# Tuning a helical minibinder against the acetylase RimI

The surface covered by this binder consists of two short helical stretches and their neighbouring loops on RimI, the ribosomal protein S18 acetylase from Actinomycetes. It mixes small nonpolar side chains with several glutamates. All binding effects and structures described here were predicted by computation, and none were measured.

Target sequence: MDSLGRPDTFTIRRAASVAEVAAAEYLFDGPVRAEWAERFLTAGGHHLFLAYDDGEPTPVGFVSGVETTHPDKGTEMLLYELAVAEPYRRRGLGRALVRRLDALARERGCYGMWVLIDTGNDVALATYRSAGGKDDGSCSVVTWDFT

Starting binder, 78 residues: VSEEEARDFRENPEAYGQELILLYVQAHARLRARGASPEEMRRLAAAFDRLWAVTRSGEDPAEVFRLREEFIEEFVER

Here is the predicted structure of the unmutated complex.
């Protein structure tokens, strides 16, 4: 929500502590788990960027990504998840978050970045296109369930 | 801290970490809802970071329980 008519100015920072991850819990699909948060922050190659409205201590959006390295291709960035709190949607925050991960991917020498989107999610597709993404079509997903 | 508490802490490190995250999320939501200042929110985060570090190190159960009680008194029960 732009509660005071202020310009759309957001601060986007990489999360570096469990406190920062936990403050974003309401933006995730489920609860933060201690062992997973710790592993995420220490494993290397996993990134979480949090967006803050000016003066607000609670993040209002995030993007996450993971680097994968292939012996014959180099390193790529998988954009894993993007979320913006409902009051902050349609204000360019989604695009800004994607661009921040794009910048990190380039800085780290990734040859590219990609994201999976559910078929028919036109809002997400528009956001990624506005940040320079190109729609490369569909693929099959094959899964194994070990739970 | 009693010997039983110290043993429980050493035997259940993930449970203690998980409980601490729950306490932090609850405190953060409560302070946010009542309009706590950015300074108070930073103080909450710093207190959590200290308690998190000693909890995950596993080295000093007495300090963990002391800091946990201080955290609860200041940010959860207040």
């Amino acid at each position: 929500m732009d509660s005071l008519g202020r310009p759309d100015t957001f601060t986007i920072r990489r999360a570096a502590s469990v406190a920062e991850v936990a403050a974003a819990e309401y933006l995730f699909d489920g609860p933060v788990r201690a062992e997973w948060a710790e592993r995420f922050l220490t494993a290397g190659g996993h990134h979480l960027f949090l967006a803050y409205d000016d003066g607000e201590p609670t993040p209002v959006g995030f993007v996450s990504g993971v680097e994968t390295t292939h012996p014959d291709k180099g390193t790529e960035m998988l954009l894993y998840e993007l979320a913006v709190a409902e009051p902050y949607r349609r204000r360019g925050l989604g695009r800004a978050l994607v661009r921040r991960l794009d910048a990190l991917a380039r800085e780290r020498g990734c040859y590219g970045m990609w994201v999976l989107i559910d078929t028919g999610n036109d809002v997400a597709l528009a956001t990624y296109r506005s940040a320079g993404g190109k729609d490369d079509g569909s693929c099959s997903v094959v899964t194994w369930d070990f739970t | 801290v009693s010997e039983e508490e110290a043993r429980d802490f050493r035997e259940n490190p993930e449970a203690y970490g998980q409980e601490l995250i729950l306490l932090y999320v609850q405190a953060h939501a409560r302070l946010r809802a009542r309009g706590a200042s950015p300074e108070e929110m930073r103080r909450l985060a710093a207190a959590f970071d200290r308690l998190w570090a000693v909890t995950r190190s596993g080295e000093d159960p007495a300090e963990v329980f002391r800091l946990r009680e201080e955290f609860i008194e200041e940010f959860v029960e207040r």

The binder faced the target with its second and third helices. In each round, a script altered the parent sequence, meaning the best design up to that point, and the variant was compared with it.

## Round 1: V25D

From what the model says, V25D likely diminished binding severely. The binder's V25, in helix 2, had rested against the target's A22 and E25, while the variant could not be placed reliably. Aspartate probably suffered from replacing a nonpolar contact with a negative charge beside a glutamate.

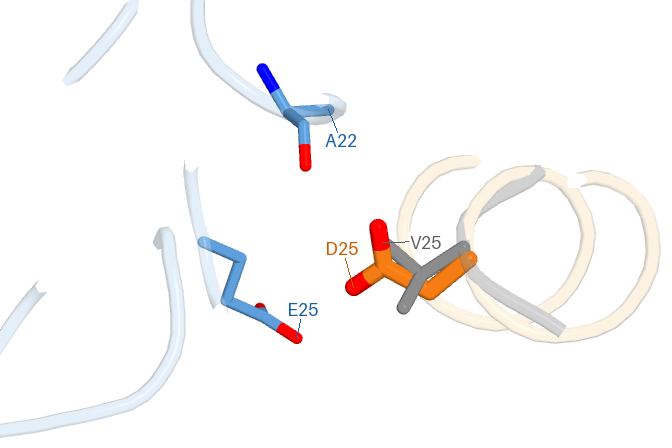
V25D overlaid on the parent's pose near target A22 and E25, with the old side chain gray, the new one orange and target residues blue. These views use one predicted model apiece and draw its polar contacts as dashes; some don't hold up in repeat predictions, and the text doesn't count them.

## Round 2: W52R

The W52R substitution reduced predicted affinity for the target. The binder's W52, in helix 3, had covered the target's V18 and A34, and arginine left the binding mode uncertain. A flexible, charged chain was presumably a poor substitute for a flat ring on that nonpolar patch.

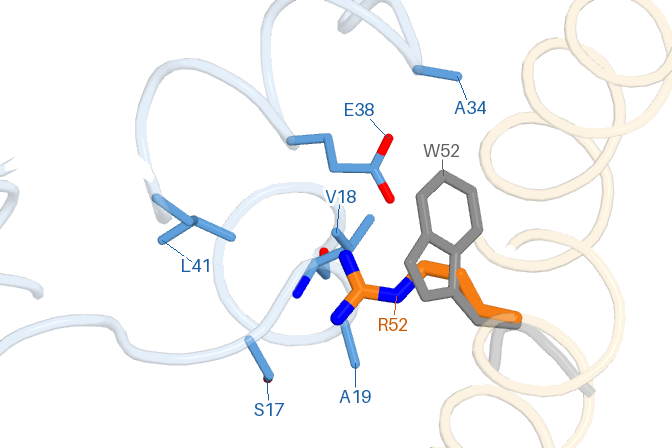
W52R overlaid on the parent's pose, with target residues including V18, A34 and E38.

## Round 3: D49E

The complex bearing D49E was likely tighter than the parent's. In helix 3, the binder's D49 had only grazed the target's S17 and A19. Glutamate hydrogen-bonded to S17 and the A19 backbone and lay against A19, suggesting that the extra methylene supplied the necessary reach.

Elsewhere, the binder's R32 lost its salt bridge to target E56 and its hydrogen bond to T58. Even so, D49E was carried forward.

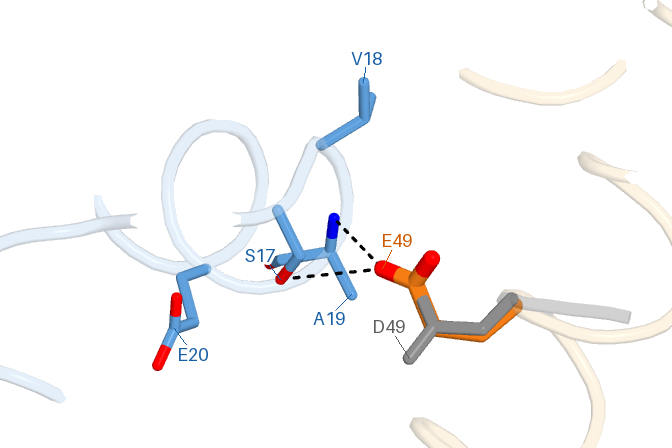
D49E beside target S17, V18, A19 and E20.

## Round 4: W52L

For the W52L variant, predicted affinity declined sharply. The parent's W52 touched the target's V18, A34 and E38, but leucine yielded no dependable arrangement of the complex. Being hydrophobic was apparently not enough, perhaps because leucine could not span the same surface.

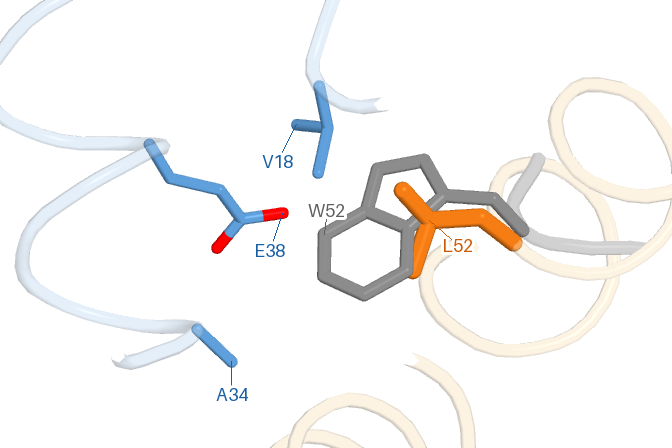
W52L overlaid on the parent's pose near target V18, A34 and E38.

## Round 5: E49W

Swapped into the parent sequence, E49W greatly impaired modelled binding, and the binder's placement became unclear. Tryptophan could not accept hydrogen bonds from the target's S17 and A19 backbone as glutamate had, and its bulk may have crowded the site.

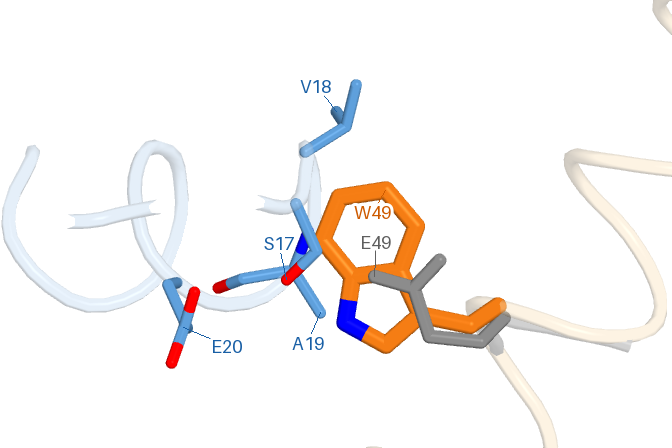
E49W overlaid on the parent's pose near target S17, V18, A19 and E20.

## Round 6: E14P+E49F

The predicted binding outlook for E14P+E49F was strongly negative, with no trustworthy pose. Proline removed the binder's E14 from beside the like-charged target E35, but may have distorted helix 2. Phenylalanine removed the group that hydrogen-bonded to target S17 and A19. Since the changes came together, neither could be blamed alone.

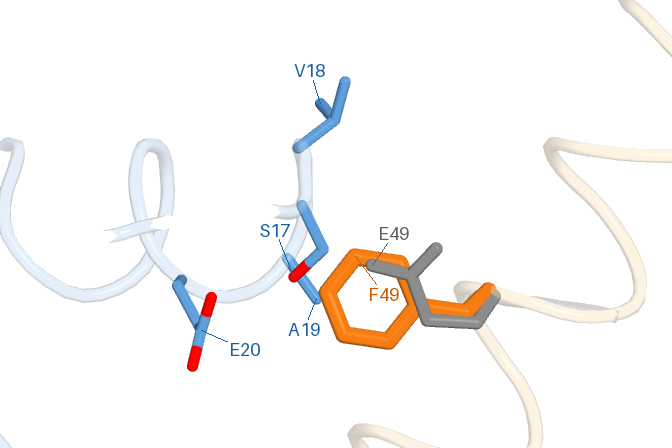
E49F overlaid on the parent's pose near target S17, V18, A19 and E20.

## Round 7: E14R

According to the model, E14R likely weakened binding a great deal. The binder's E14 sat near the target's E35, so reversing its charge might have turned repulsion into attraction. Instead, the model could not settle on a complex, which the parent's contacts did not explain.

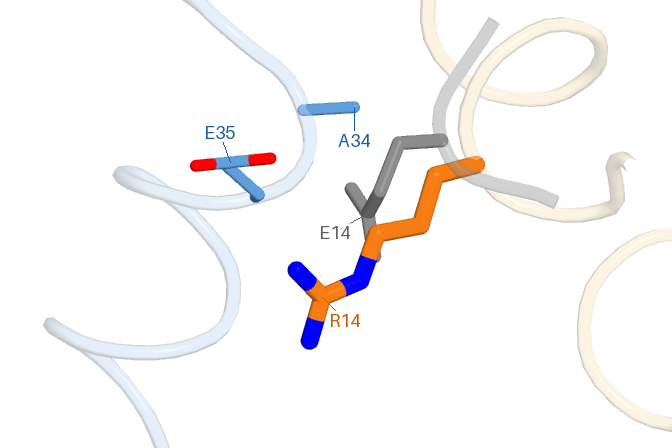
E14R near target A34 and E35.

## Round 8: M41I+W52Y

The M41I+W52Y substitutions enhanced predicted affinity. In helix 3, isoleucine kept methionine's contact with the target's P57. Tyrosine gave up target A34, stayed against V18 and E38, and added a hydrogen bond to E38, a sensible pairing of hydroxyl and carboxylate.

The binder also gained hydrogen bonds from H28 to target T58 and from R42 to the target's G55 backbone, while its E14 no longer sat close to target E35. Neither change was tested alone, so credit went to the pair, and both entered the parent sequence.

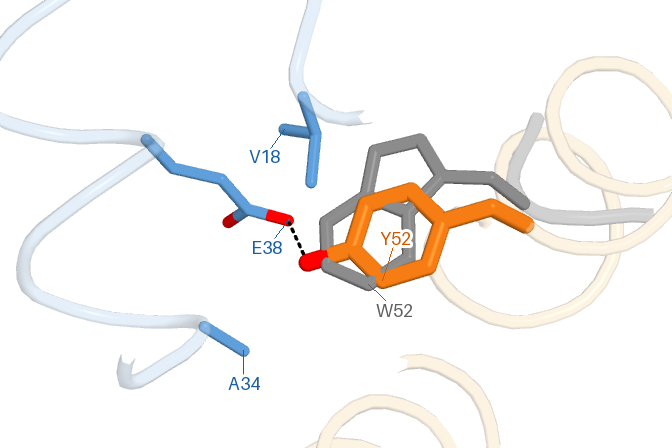
W52Y beside target V18, A34 and E38.

## Round 9: Y52M

With Y52M, the complex was likely much looser than the parent's, and no convincing pose emerged. Methionine offered neither tyrosine's ring against target V18 nor its hydroxyl for target E38. Since tryptophan had been tolerated while arginine and leucine also fared poorly, the ring seemed the more basic requirement.

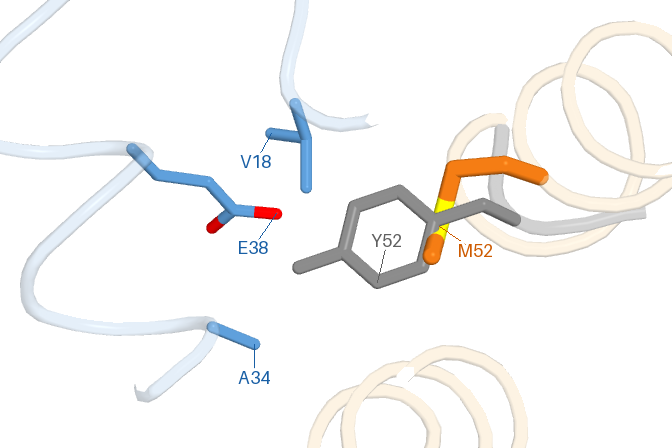
Y52M near target V18, A34 and E38.

## Round 10: R56Y

For R56Y, the computed affinity fell steeply. The binder's R56, in helix 3, had leaned on the target's E38 and formed a salt bridge with it. Tyrosine made no lasting contact, and the binder's Y52 also stopped packing against E38. That glutamate appeared to favor a long, positive partner here.

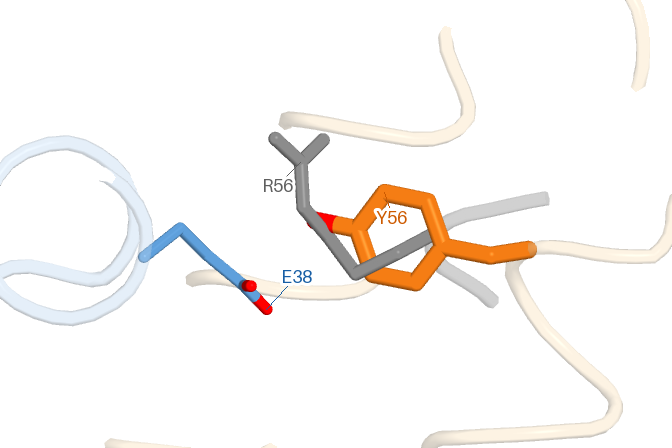
R56Y near target E38.

## Round 11: D8S

Introduced into the parent sequence, D8S left predicted binding essentially unaltered. Neither residue at this helix 1 position engaged the target consistently, which probably explains the indifference. The binder's R42 picked up contact with target P57 without evident benefit, and the change was not kept.

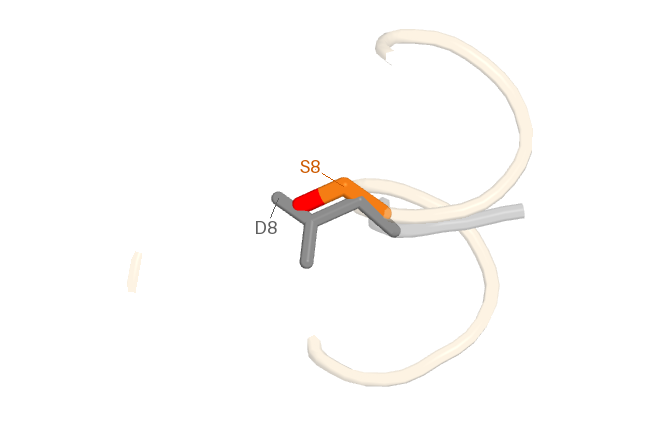
D8S, with no target residue close enough to be drawn.

## Round 12: R32S

The binding outlook for R32S was likely negative. The binder's R32, in helix 2, had lain against the target's T58, and serine hydrogen-bonded to that residue instead. However, the binder lost H28's hydrogen bond to T58, P38's contact with P57 and R42's hydrogen bond to the G55 backbone. The longer arginine may have helped keep this whole target loop seated.

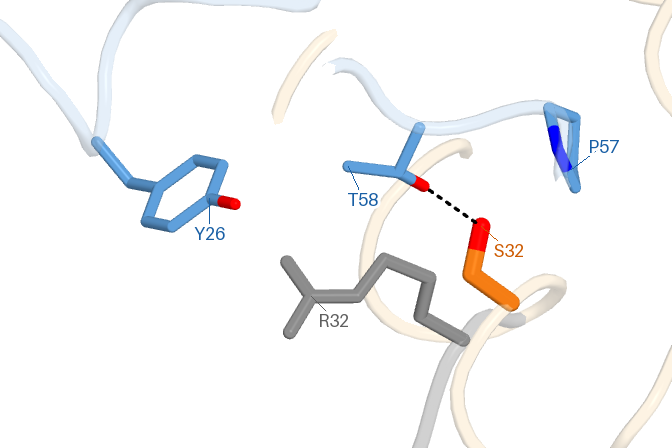
R32S near target Y26, P57 and T58.

## Round 13: F48I

Going by the model, F48I likely diminished binding substantially. The binder's F48, in helix 3, had covered the target's V18 and A19, whereas the isoleucine variant had no well-defined position on the target. A shorter, branched side chain probably could not replace the ring's broad face.

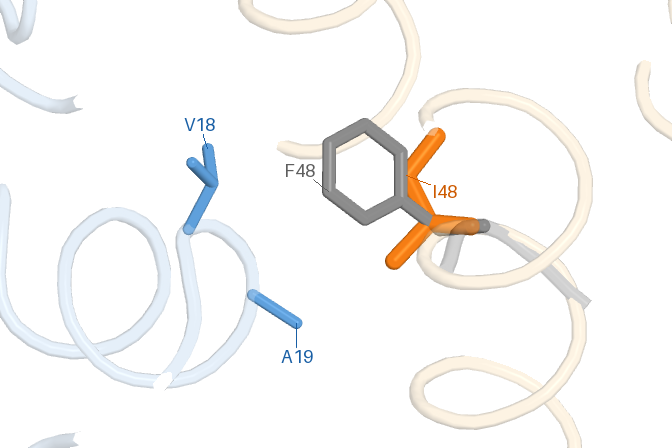
F48I overlaid on the parent's pose near target V18 and A19.

## Round 14: G17L

The G17L substitution raised predicted affinity and was carried forward. The binder's G17, in helix 2, had just brushed the target's A34, and leucine only lightly touched A34 and E38. The binder's R56 meanwhile lost its packing against E38 but kept the salt bridge.

These contacts did little to explain the gain. Leucine favors helices far more than glycine does, so it may have steadied helix 2.

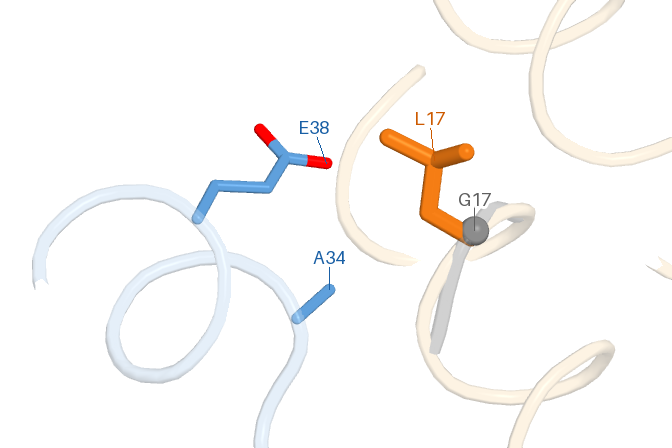
G17L near target A34 and E38.

## Round 15: L22A

The complex bearing L22A was likely about as tight as the parent's. Although binder position 22 lay in helix 2, neither leucine nor alanine held a contact with the target. The binder's E14 gained a hydrogen bond to the target's E35 backbone but also came near its negative charge, effects that may have offset each other. The parent sequence stayed.

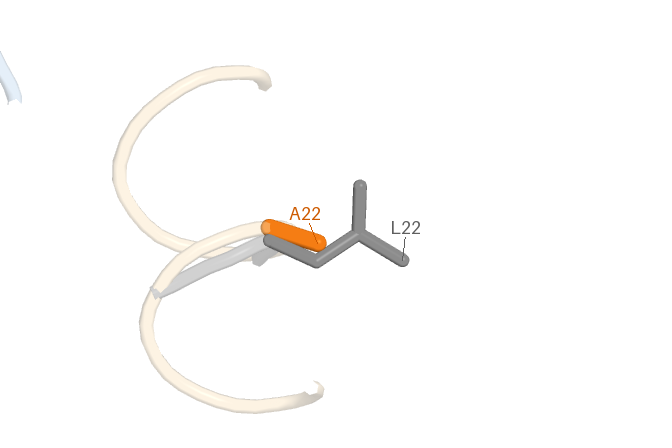
L22A, with no target residue near enough to be shown.

## Round 16: V25Y+F48Q

For V25Y+F48Q, predicted affinity dropped heavily, and the pose was unresolved. Tyrosine put a large ring where the binder's valine had fitted against target A22 and E25. Glutamine replaced the ring over target V18 and A19 with a polar chain. Crowding and lost nonpolar contact were both plausible, but this round could not separate them.

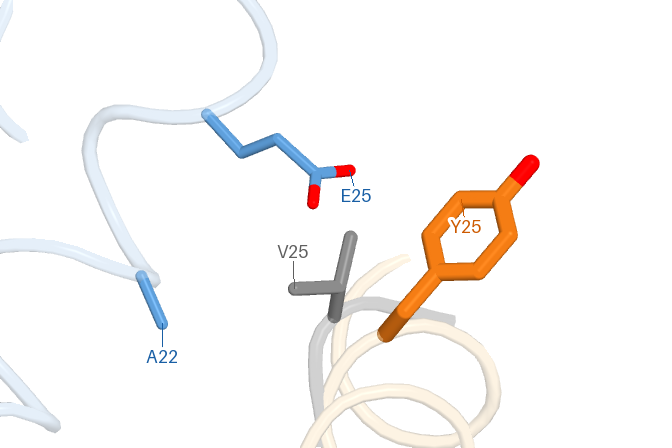
V25Y overlaid on the parent's pose near target A22 and E25.

## Round 17: I41E

Placed in the parent sequence, I41E markedly impaired predicted binding. Glutamate retained isoleucine's contact with the target's P57 and added a hydrogen bond to T58. Elsewhere, the binder's Y52 gained contact with target A34, while its Y24 lost a hydrogen bond to the target's A19 backbone.

The contacts alone did not explain so large a drop. An acid may have been costly against proline, in a loop already carrying the target's E56.

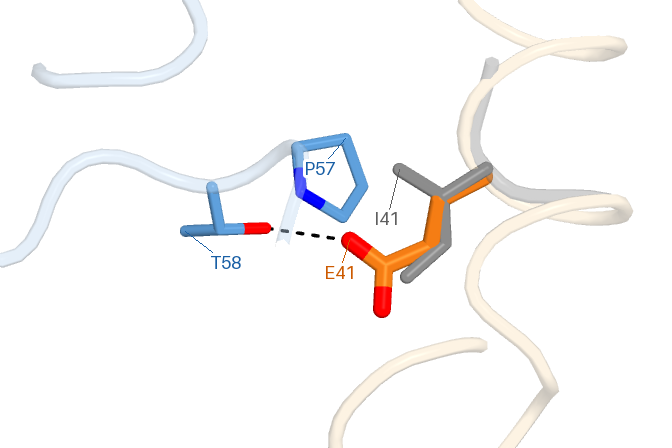
I41E beside target P57 and T58.

## The resulting design

The best design overall came from round 14 and carried G17L+M41I+D49E+W52Y. It was predicted to bind far better than the starting binder, with a confidently modelled interface.

Final sequence: VSEEEARDFRENPEAYLQELILLYVQAHARLRARGASPEEIRRLAAAFERLYAVTRSGEDPAEVFRLREEFIEEFVER

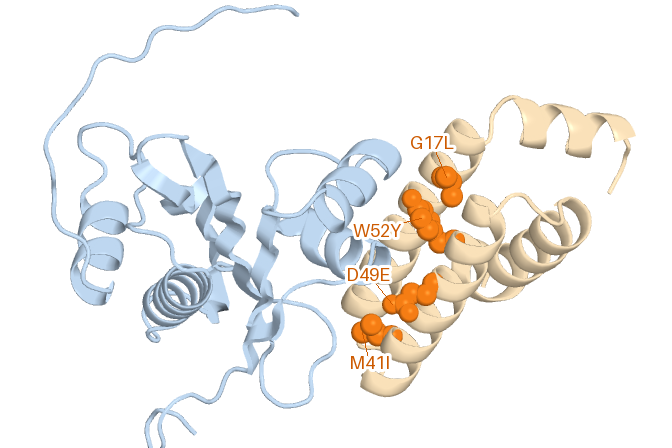
The final complex, with the target pale blue, the binder pale orange and side chains that differ from the start as orange spheres.

## What this target wants from a binder

The predictions favored aromatic rings over the target's V18, supplied by binder F48 and Y52, with tryptophan also tolerated at 52. Beside these, they favored binder E49 reaching target S17 and binder R56 pairing with target E38.

On helix 2, the model preferred a compact, nonpolar V25 against target A22, and leucine over glycine at binder position 17. Binder Q18, I21, Y24 and H28 also lined the interface, though they were never varied. At the target's P57 and T58 loop, it favored a nonpolar residue at binder position 41 and the long R32.

The predictions argued against acids at binder positions 25 and 41, loss of the rings at 48 and 52, bulky aromatics at 49, tyrosine at 56 and arginine at 14. An added hydrogen bond or a seemingly better charge match did not by itself guarantee tighter predicted binding.